Mutating a minibinder against a Rhodococcus DUF6197 family protein

The binder covered a largely helical surface of the target, a DUF6197 family protein from Rhodococcus. This surface comprised the N-terminal helix and neighboring side chains from later in the sequence, and the 66-residue binder lay against it with two helices joined by a loop. All structures and binding changes described here were computed, and none was measured in the laboratory.

Target sequence: MNFQIKVDLLNAANILETEGWGQEGYIISGDPEDSTYCYCAAGSILRAVGIPPENIDPDDYKGTAKQEDRFDRAMDALGVSLGLDPGYGFVNWNSLIPEWNDADDQTAGNVIASIRKAAGELK

Starting binder: QKESEELLEKFANELAIPFQKIFDKVEEEAEDLEEEEAEEIEEKIEELLEKQFDEEMELVKKALSQ

Each design was made from the best one so far, the incumbent, and compared with it. Residues belong to the binder unless labeled as the target's.

1. Glu9Gln removed a charge from the first helix, where Glu9 only grazed target Arg116. With this mutation, recognition of the target was predicted to improve greatly, and the design became the incumbent. Gln9 lay against target Arg116, and Leu49 gained contact with target Phe3. The neutral amide may have seated the helix better, although charge alone would have favored glutamate beside an arginine.

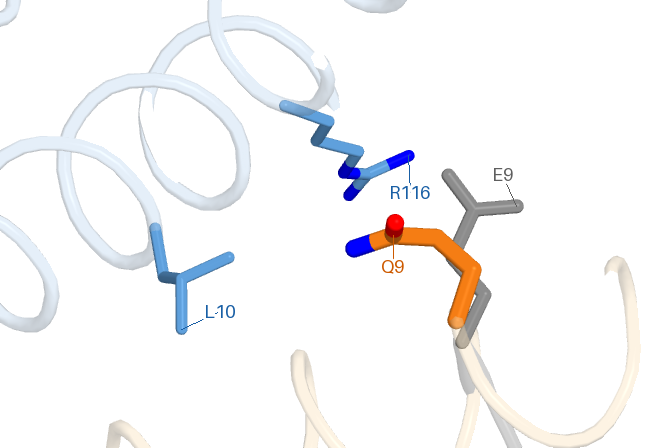
Glu9Gln near target Leu10 and Arg116, with the old side chain gray, the new one orange and target residues blue. Throughout, dashed lines are the polar contacts of just the one model drawn; the text counts only contacts that most of the models share.

2. Glu47Lys/Gln52Arg changed two second-helix residues that had no steady contact with the target. The model rated this binder as likely tighter than the incumbent, and both mutations were carried forward. Neither new side chain engaged the target, so contacts did not explain the gain. Added positive charge may have suited the very acidic binder.

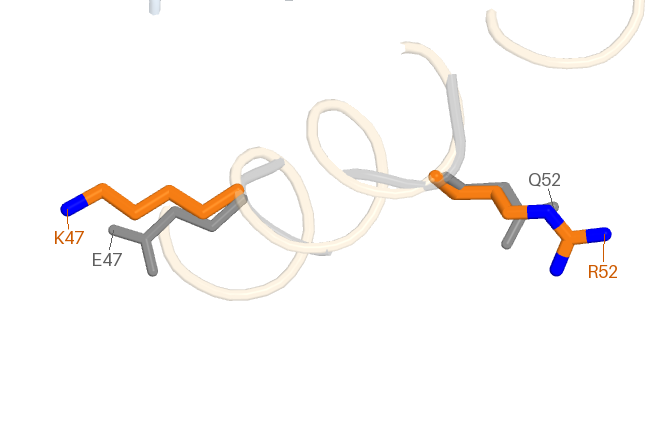
Glu47Lys/Gln52Arg, with no target residue close enough to be drawn.

3. Asp32Glu/Glu34Asp exchanged two acidic loop residues, neither in regular contact with the target. This form was predicted to grip the target less tightly and was discarded. Both positions stayed clear of the interface, while Gln20 gained contact with target Val7. The contacts offered no reason for the decline, though side-chain length can affect the shape of a loop.

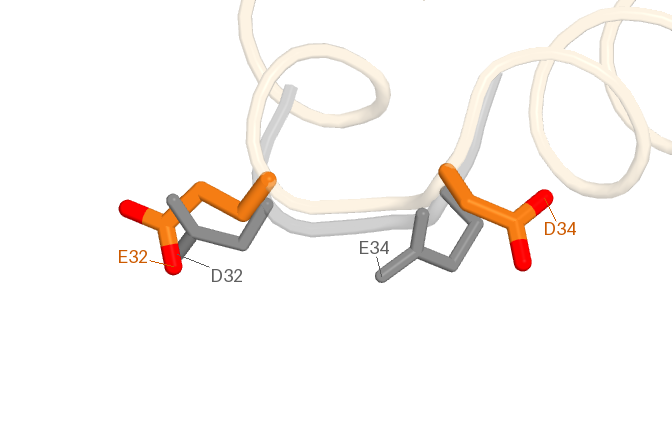
Asp32Glu/Glu34Asp, with no target residue near enough to appear.

4. Ala12Gly/Phe19Asn altered the first helix, where Ala12 brushed target Leu10 and Phe19 rested on target Phe3. Introduced into the incumbent, the pair severely impaired predicted binding and was dropped. The model could not place the binder with confidence. Glycine tends to destabilize helices and asparagine cannot replace an aromatic surface, so either mutation could have been responsible.

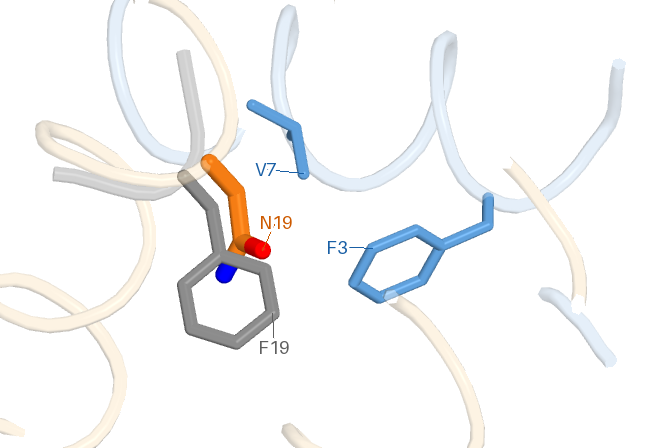
Phe19Asn beside target Phe3 and Val7.

5. Ala12Val/Phe23Ser replaced the alanine near target Leu10 and a first-helix ring that covered target Phe3, Gln4 and Val7. The predicted affinity came out far behind that of the incumbent, which was retained. No reliable binding arrangement emerged. Branched valine may have fitted the helix poorly, or serine may have left too much surface uncovered; the pair did not distinguish these possibilities.

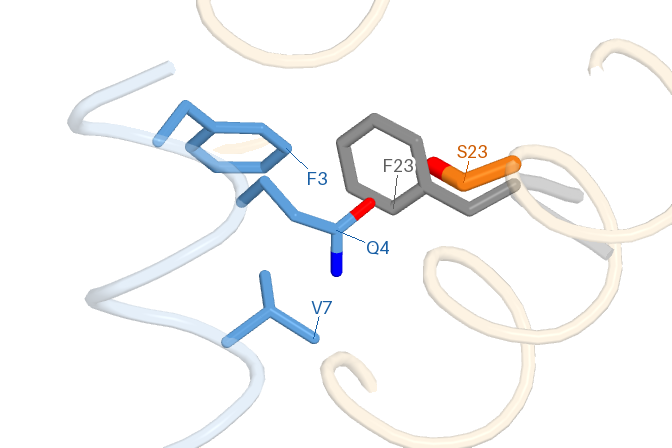
Phe23Ser beside target Phe3, Gln4 and Val7.

6. Glu50Leu/Phe53Trp changed two second-helix residues that both leaned on target Phe3. Recognition was predicted to continue essentially unaltered, and the incumbent stood. Both new side chains still met target Phe3, and Trp53 also touched target Lys6 and Leu10. Elsewhere, Gln20 reached target Val7 and hydrogen-bonded to target Asp8, while Glu27 met target Lys66. This edge of the site apparently accepted more hydrophobic bulk without rewarding it.

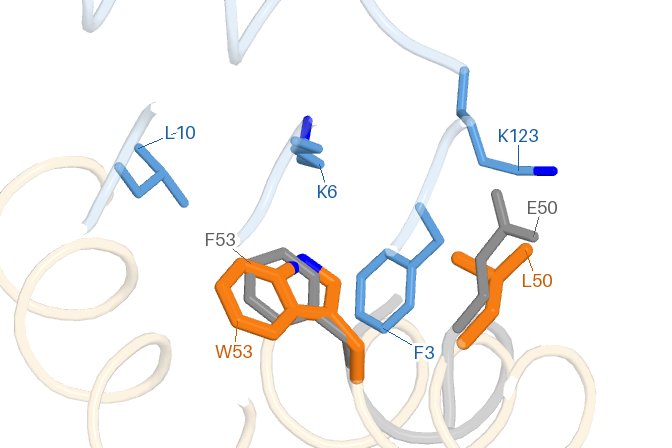
Glu50Leu/Phe53Trp with target Phe3, Lys6, Leu10 and Lys123.

7. Ser4Asp/Phe11Lys placed charges at two first-helix positions that made no lasting target contact. The computed result was a binder likely tighter than the incumbent, which it replaced. Neither new residue engaged the target, but Ala12 now sat firmly against target Leu10. The effect was presumably indirect, perhaps because aspartate suits the start of a helix or because lysine suited position 11 better than a hydrophobic ring.

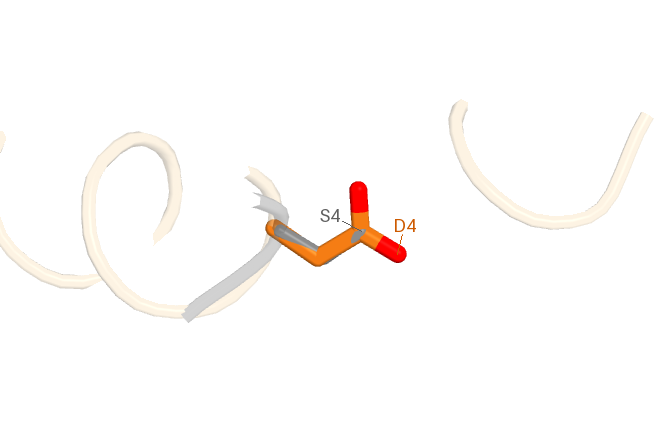
Ser4Asp, with no target residue within drawing range.

8. Phe23Thr, made alone, removed the ring lying across target Phe3, Gln4 and Val7. This form was predicted to grip about as tightly as the incumbent and was not adopted. Thr23 only skimmed target Gln4, to which Gln20 now formed a hydrogen bond. The ring therefore seemed dispensable despite its broad contact. This shifted suspicion in design 5 toward Val12, although serine and threonine need not behave alike.

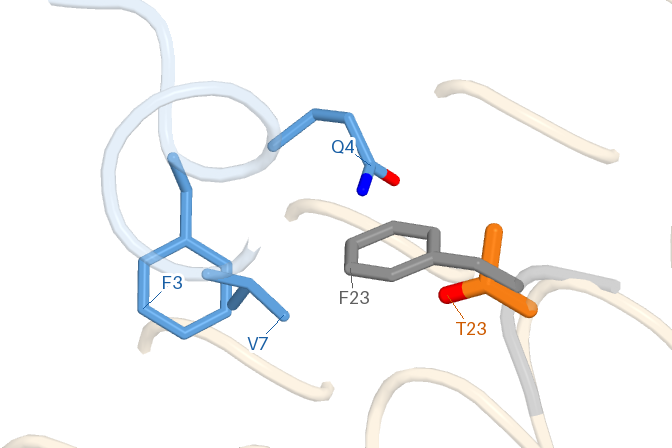
Phe23Thr beside target Phe3, Gln4 and Val7.

9. Gln9Glu/Glu50Met restored the original glutamate where Gln9 lay against target Arg116, and replaced a glutamate touching target Phe3. Together the mutations impaired predicted binding, and they were rejected. Both positions kept their partners, and Glu27 gained a hydrogen bond to target Gln4 and a salt bridge to target Arg70. However, Ala12 lost its contact with target Leu10, and Asn13 its hydrogen bond to target Arg116. Design 1 made the reversion the likelier cause.

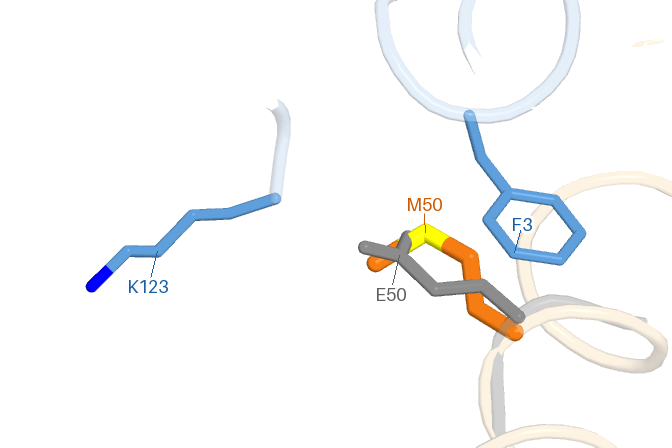
Glu50Met near target Phe3 and Lys123.

10. Ala12Val/Glu46Ile changed both helices. Ala12 sat against target Leu10, while Glu46 touched target Met1 and Phe3 and hydrogen-bonded to the backbone of target Phe3 and Gln4. Predicted affinity fell far behind that of the incumbent, which stayed. Val12 still met target Leu10 and Ile46 touched target Phe3 and Gln4, but the hydrogen bonds vanished and Phe23 lost target Phe3. Glutamate had probably capped the exposed backbone amides at the start of the target helix, which isoleucine cannot do. Val12 may also have contributed.

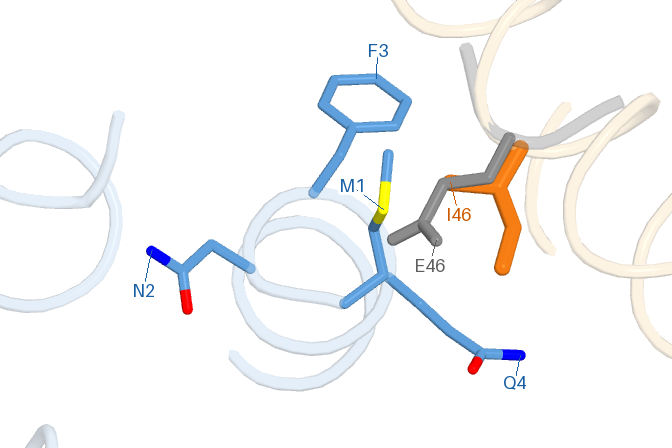
Glu46Ile beside target Met1, Asn2, Phe3 and Gln4.

11. Ala16Ser/Glu46Leu replaced that same glutamate and a first-helix alanine that nestled against target Leu10, with a backbone hydrogen bond to target Asn11. Recognition was predicted to deteriorate sharply, and the design was set aside. Ser16 kept target Leu10 and hydrogen-bonded to target Asn11 and Asn14, whereas Leu46 touched only target Gln4. Glu27 paired with target Arg70, and Phe53 reached target Leu10. These gains apparently could not offset the lost cap, a poorly accommodated serine, or both.

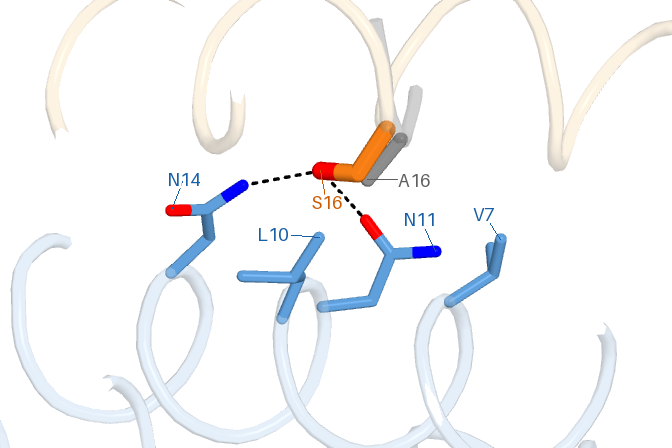
Ala16Ser among target Val7, Leu10, Asn11 and Asn14.

12. Ala16Gly/Leu49Met altered the alanine beside target Leu10 and Asn11 and the second-helix leucine against target Phe3. The model rated this binder as likely much looser, and the incumbent remained. The predicted complex was too uncertain for its contacts to be read. Glycine may have cost both close packing and helix stability, but the more flexible methionine could not be excluded.

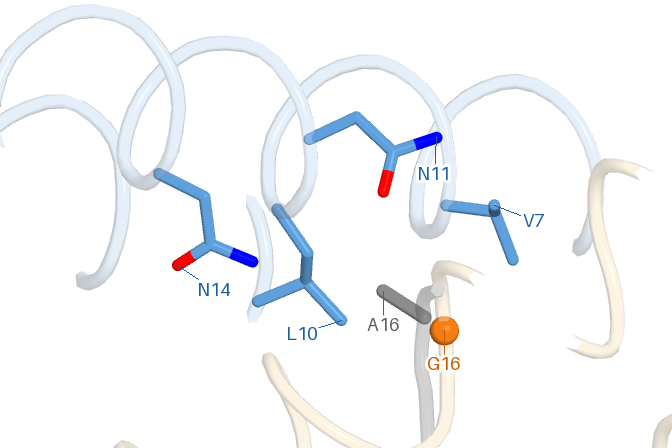
Ala16Gly among target Val7, Leu10, Asn11 and Asn14.

13. Glu42Lys/Glu50Lys reversed two second-helix charges, where Glu42 formed a salt bridge with target Lys66 and Glu50 touched target Phe3. This form was expected to grip about as tightly as the incumbent and was not kept. Lys50 maintained the contact with target Phe3. Lys42 lay near the like charge of target Lys66, but Glu27 took over the salt bridge, which may have compensated.

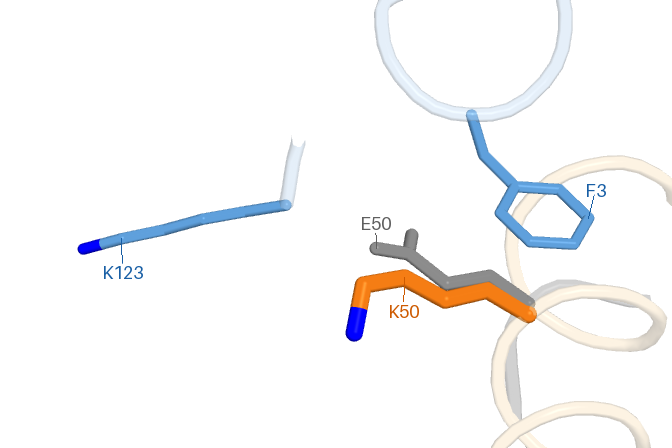
Glu50Lys near target Phe3 and Lys123.

14. Gln20Asp shortened and charged a first-helix residue that only lightly touched target Val7, Asp8, Asn11, Ala48 and Arg70. In the incumbent, this single mutation greatly impaired predicted binding, and it was rejected. Asp20 formed a salt bridge with target Arg70 but also approached target Asp8. Ala12 lost target Leu10, and Phe53 lost target Lys6. Repulsion between the aspartates, perhaps with aspartate's low helix propensity, probably outweighed the new bridge.

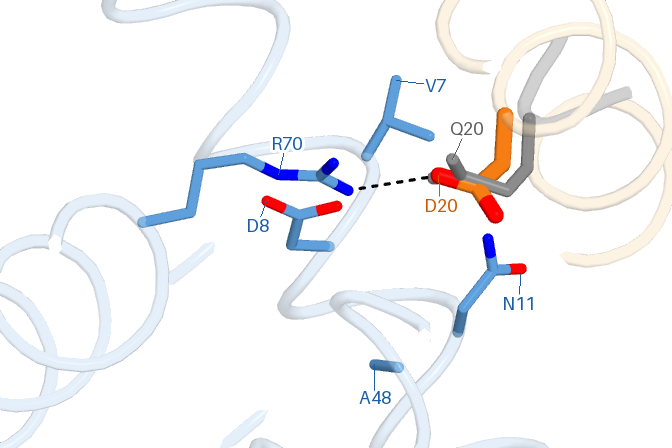
Gln20Asp among target Val7, Asp8, Asn11, Ala48 and Arg70.

15. Glu46Gln/Leu49Ile made conservative changes to the glutamate bonded to the target backbone and the leucine against target Phe3. Computed affinity came out far behind, leaving the incumbent in place. Both new residues touched target Phe3, but Gln46 lost target Met1 and hydrogen-bonded only to the backbone of target Gln4. A neutral amide was plausibly a poorer cap than a carboxylate, although branched Ile49 may have shared the blame.

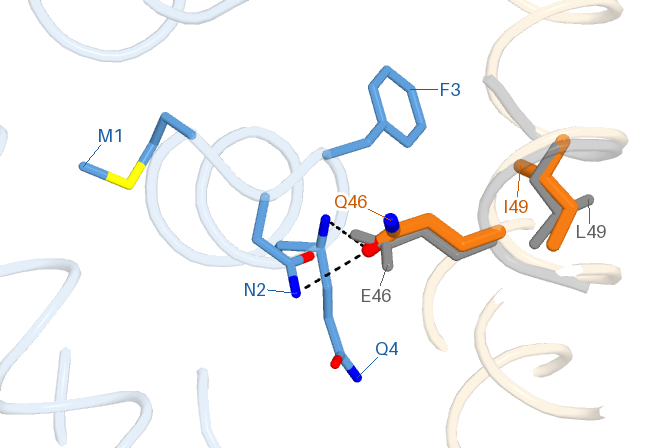
Glu46Gln/Leu49Ile with target Met1, Asn2, Phe3 and Gln4.

16. Lys10Asp/Ile17Gln changed the first helix, where Lys10 had no steady partner and Ile17 grazed target Asn11 and Asn14. Predicted recognition was about the same, so the incumbent was retained. Asp10 stayed out of contact, and Gln17 made a backbone hydrogen bond to target Asn11. Both positions seemed peripheral enough to tolerate different chemistry.

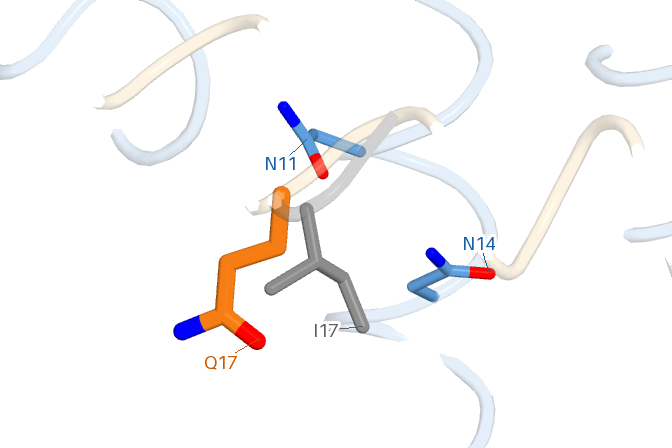
Ile17Gln beside target Asn11 and Asn14.

17. Asn13Ser/Glu46Asp shortened the capping glutamate and a first-helix asparagine that lay against target Arg116 and hydrogen-bonded to it and, through backbone, to target Asn14. The binder was predicted to be much looser and was discarded. Ser13 preserved those contacts and added a bond to the backbone of target Leu10. Asp46 kept the backbone bond to target Gln4 but not to target Phe3. Ala16 lost its bond to target Asn11 and Phe53 shifted from target Lys6 to Leu10, while Lys10 gained target Glu17 and Gln20 gained target Val7. Aspartate was probably too short for the full cap, though it was not tested alone.

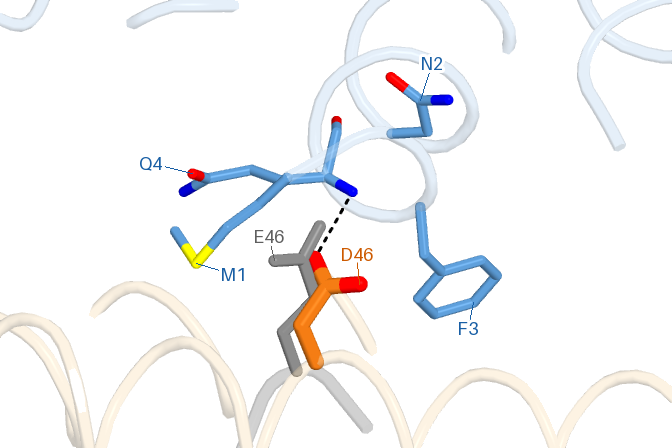
Glu46Asp beside target Met1, Asn2, Phe3 and Gln4.

18. Glu50Lys, on its own, reversed the charge of a residue touching target Phe3. This form was predicted to grip about as tightly and was not adopted. Lys50 met target Phe3 and Lys123, while Asp24 and Glu27 formed salt bridges with target Arg70. Position 50 appeared indifferent to charge, which suggested that Glu42Lys had also cost little in design 13.

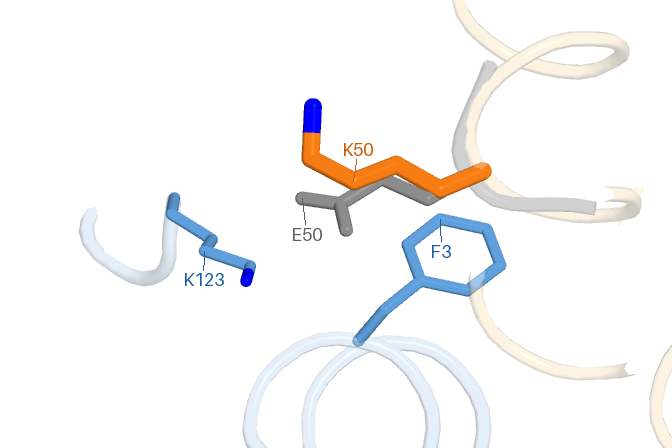
Glu50Lys with target Phe3 and Lys123.

The best binder overall was design 7, which carried Ser4Asp/Glu9Gln/Phe11Lys/Glu47Lys/Gln52Arg. Its interface was modeled with confidence, and it was predicted to bind far better than the starting design.

Final binder: QKEDEELLQKKANELAIPFQKIFDKVEEEAEDLEEEEAEEIEEKIEKLLEKRFDEEMELVKKALSQ

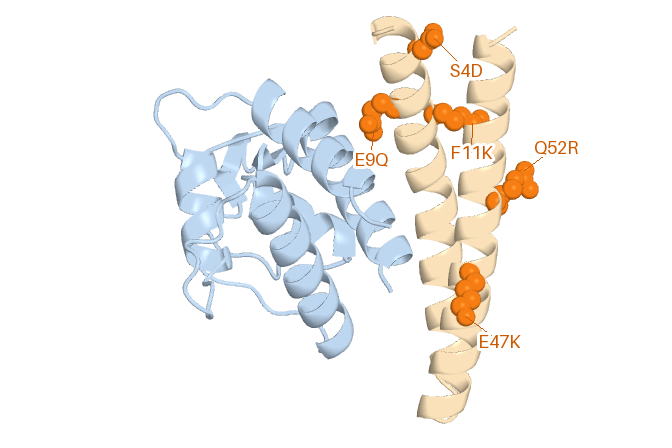
The final complex, with the target pale blue, the binder pale orange and side chains that differ from the start as orange spheres.

The predictions favored a binder fitted closely along the target's N-terminal helix. At the start of that helix they favored Glu46, with the charge and reach to bond to the backbone of target Phe3 and Gln4. Every design that replaced it fared far worse, although each carried a second mutation. Around target Phe3 they supported hydrophobic residues at 19, 49 and 53. Against target Leu10 they supported the small, helix-forming Ala12 and Ala16, again on evidence from paired mutations. Beside target Arg116, where Asn13 supplied hydrogen bonding, neutral Gln9 was clearly preferred to glutamate.

The clearest thing to avoid was aspartate at 20, near target Asp8. Glycine at 12 or 16, valine at 12, serine at 16 and asparagine at 19 were also suspect. Positions 10, 17, 23, 42 and 50 tolerated some substitution, and neither extra hydrophobic bulk nor new salt bridges to target Arg70 brought a predicted gain. Positions outside the interface also mattered, with the predictions favoring the charged pairs Asp4/Lys11 and Lys47/Arg52 and the original Asp32 and Glu34 in the loop.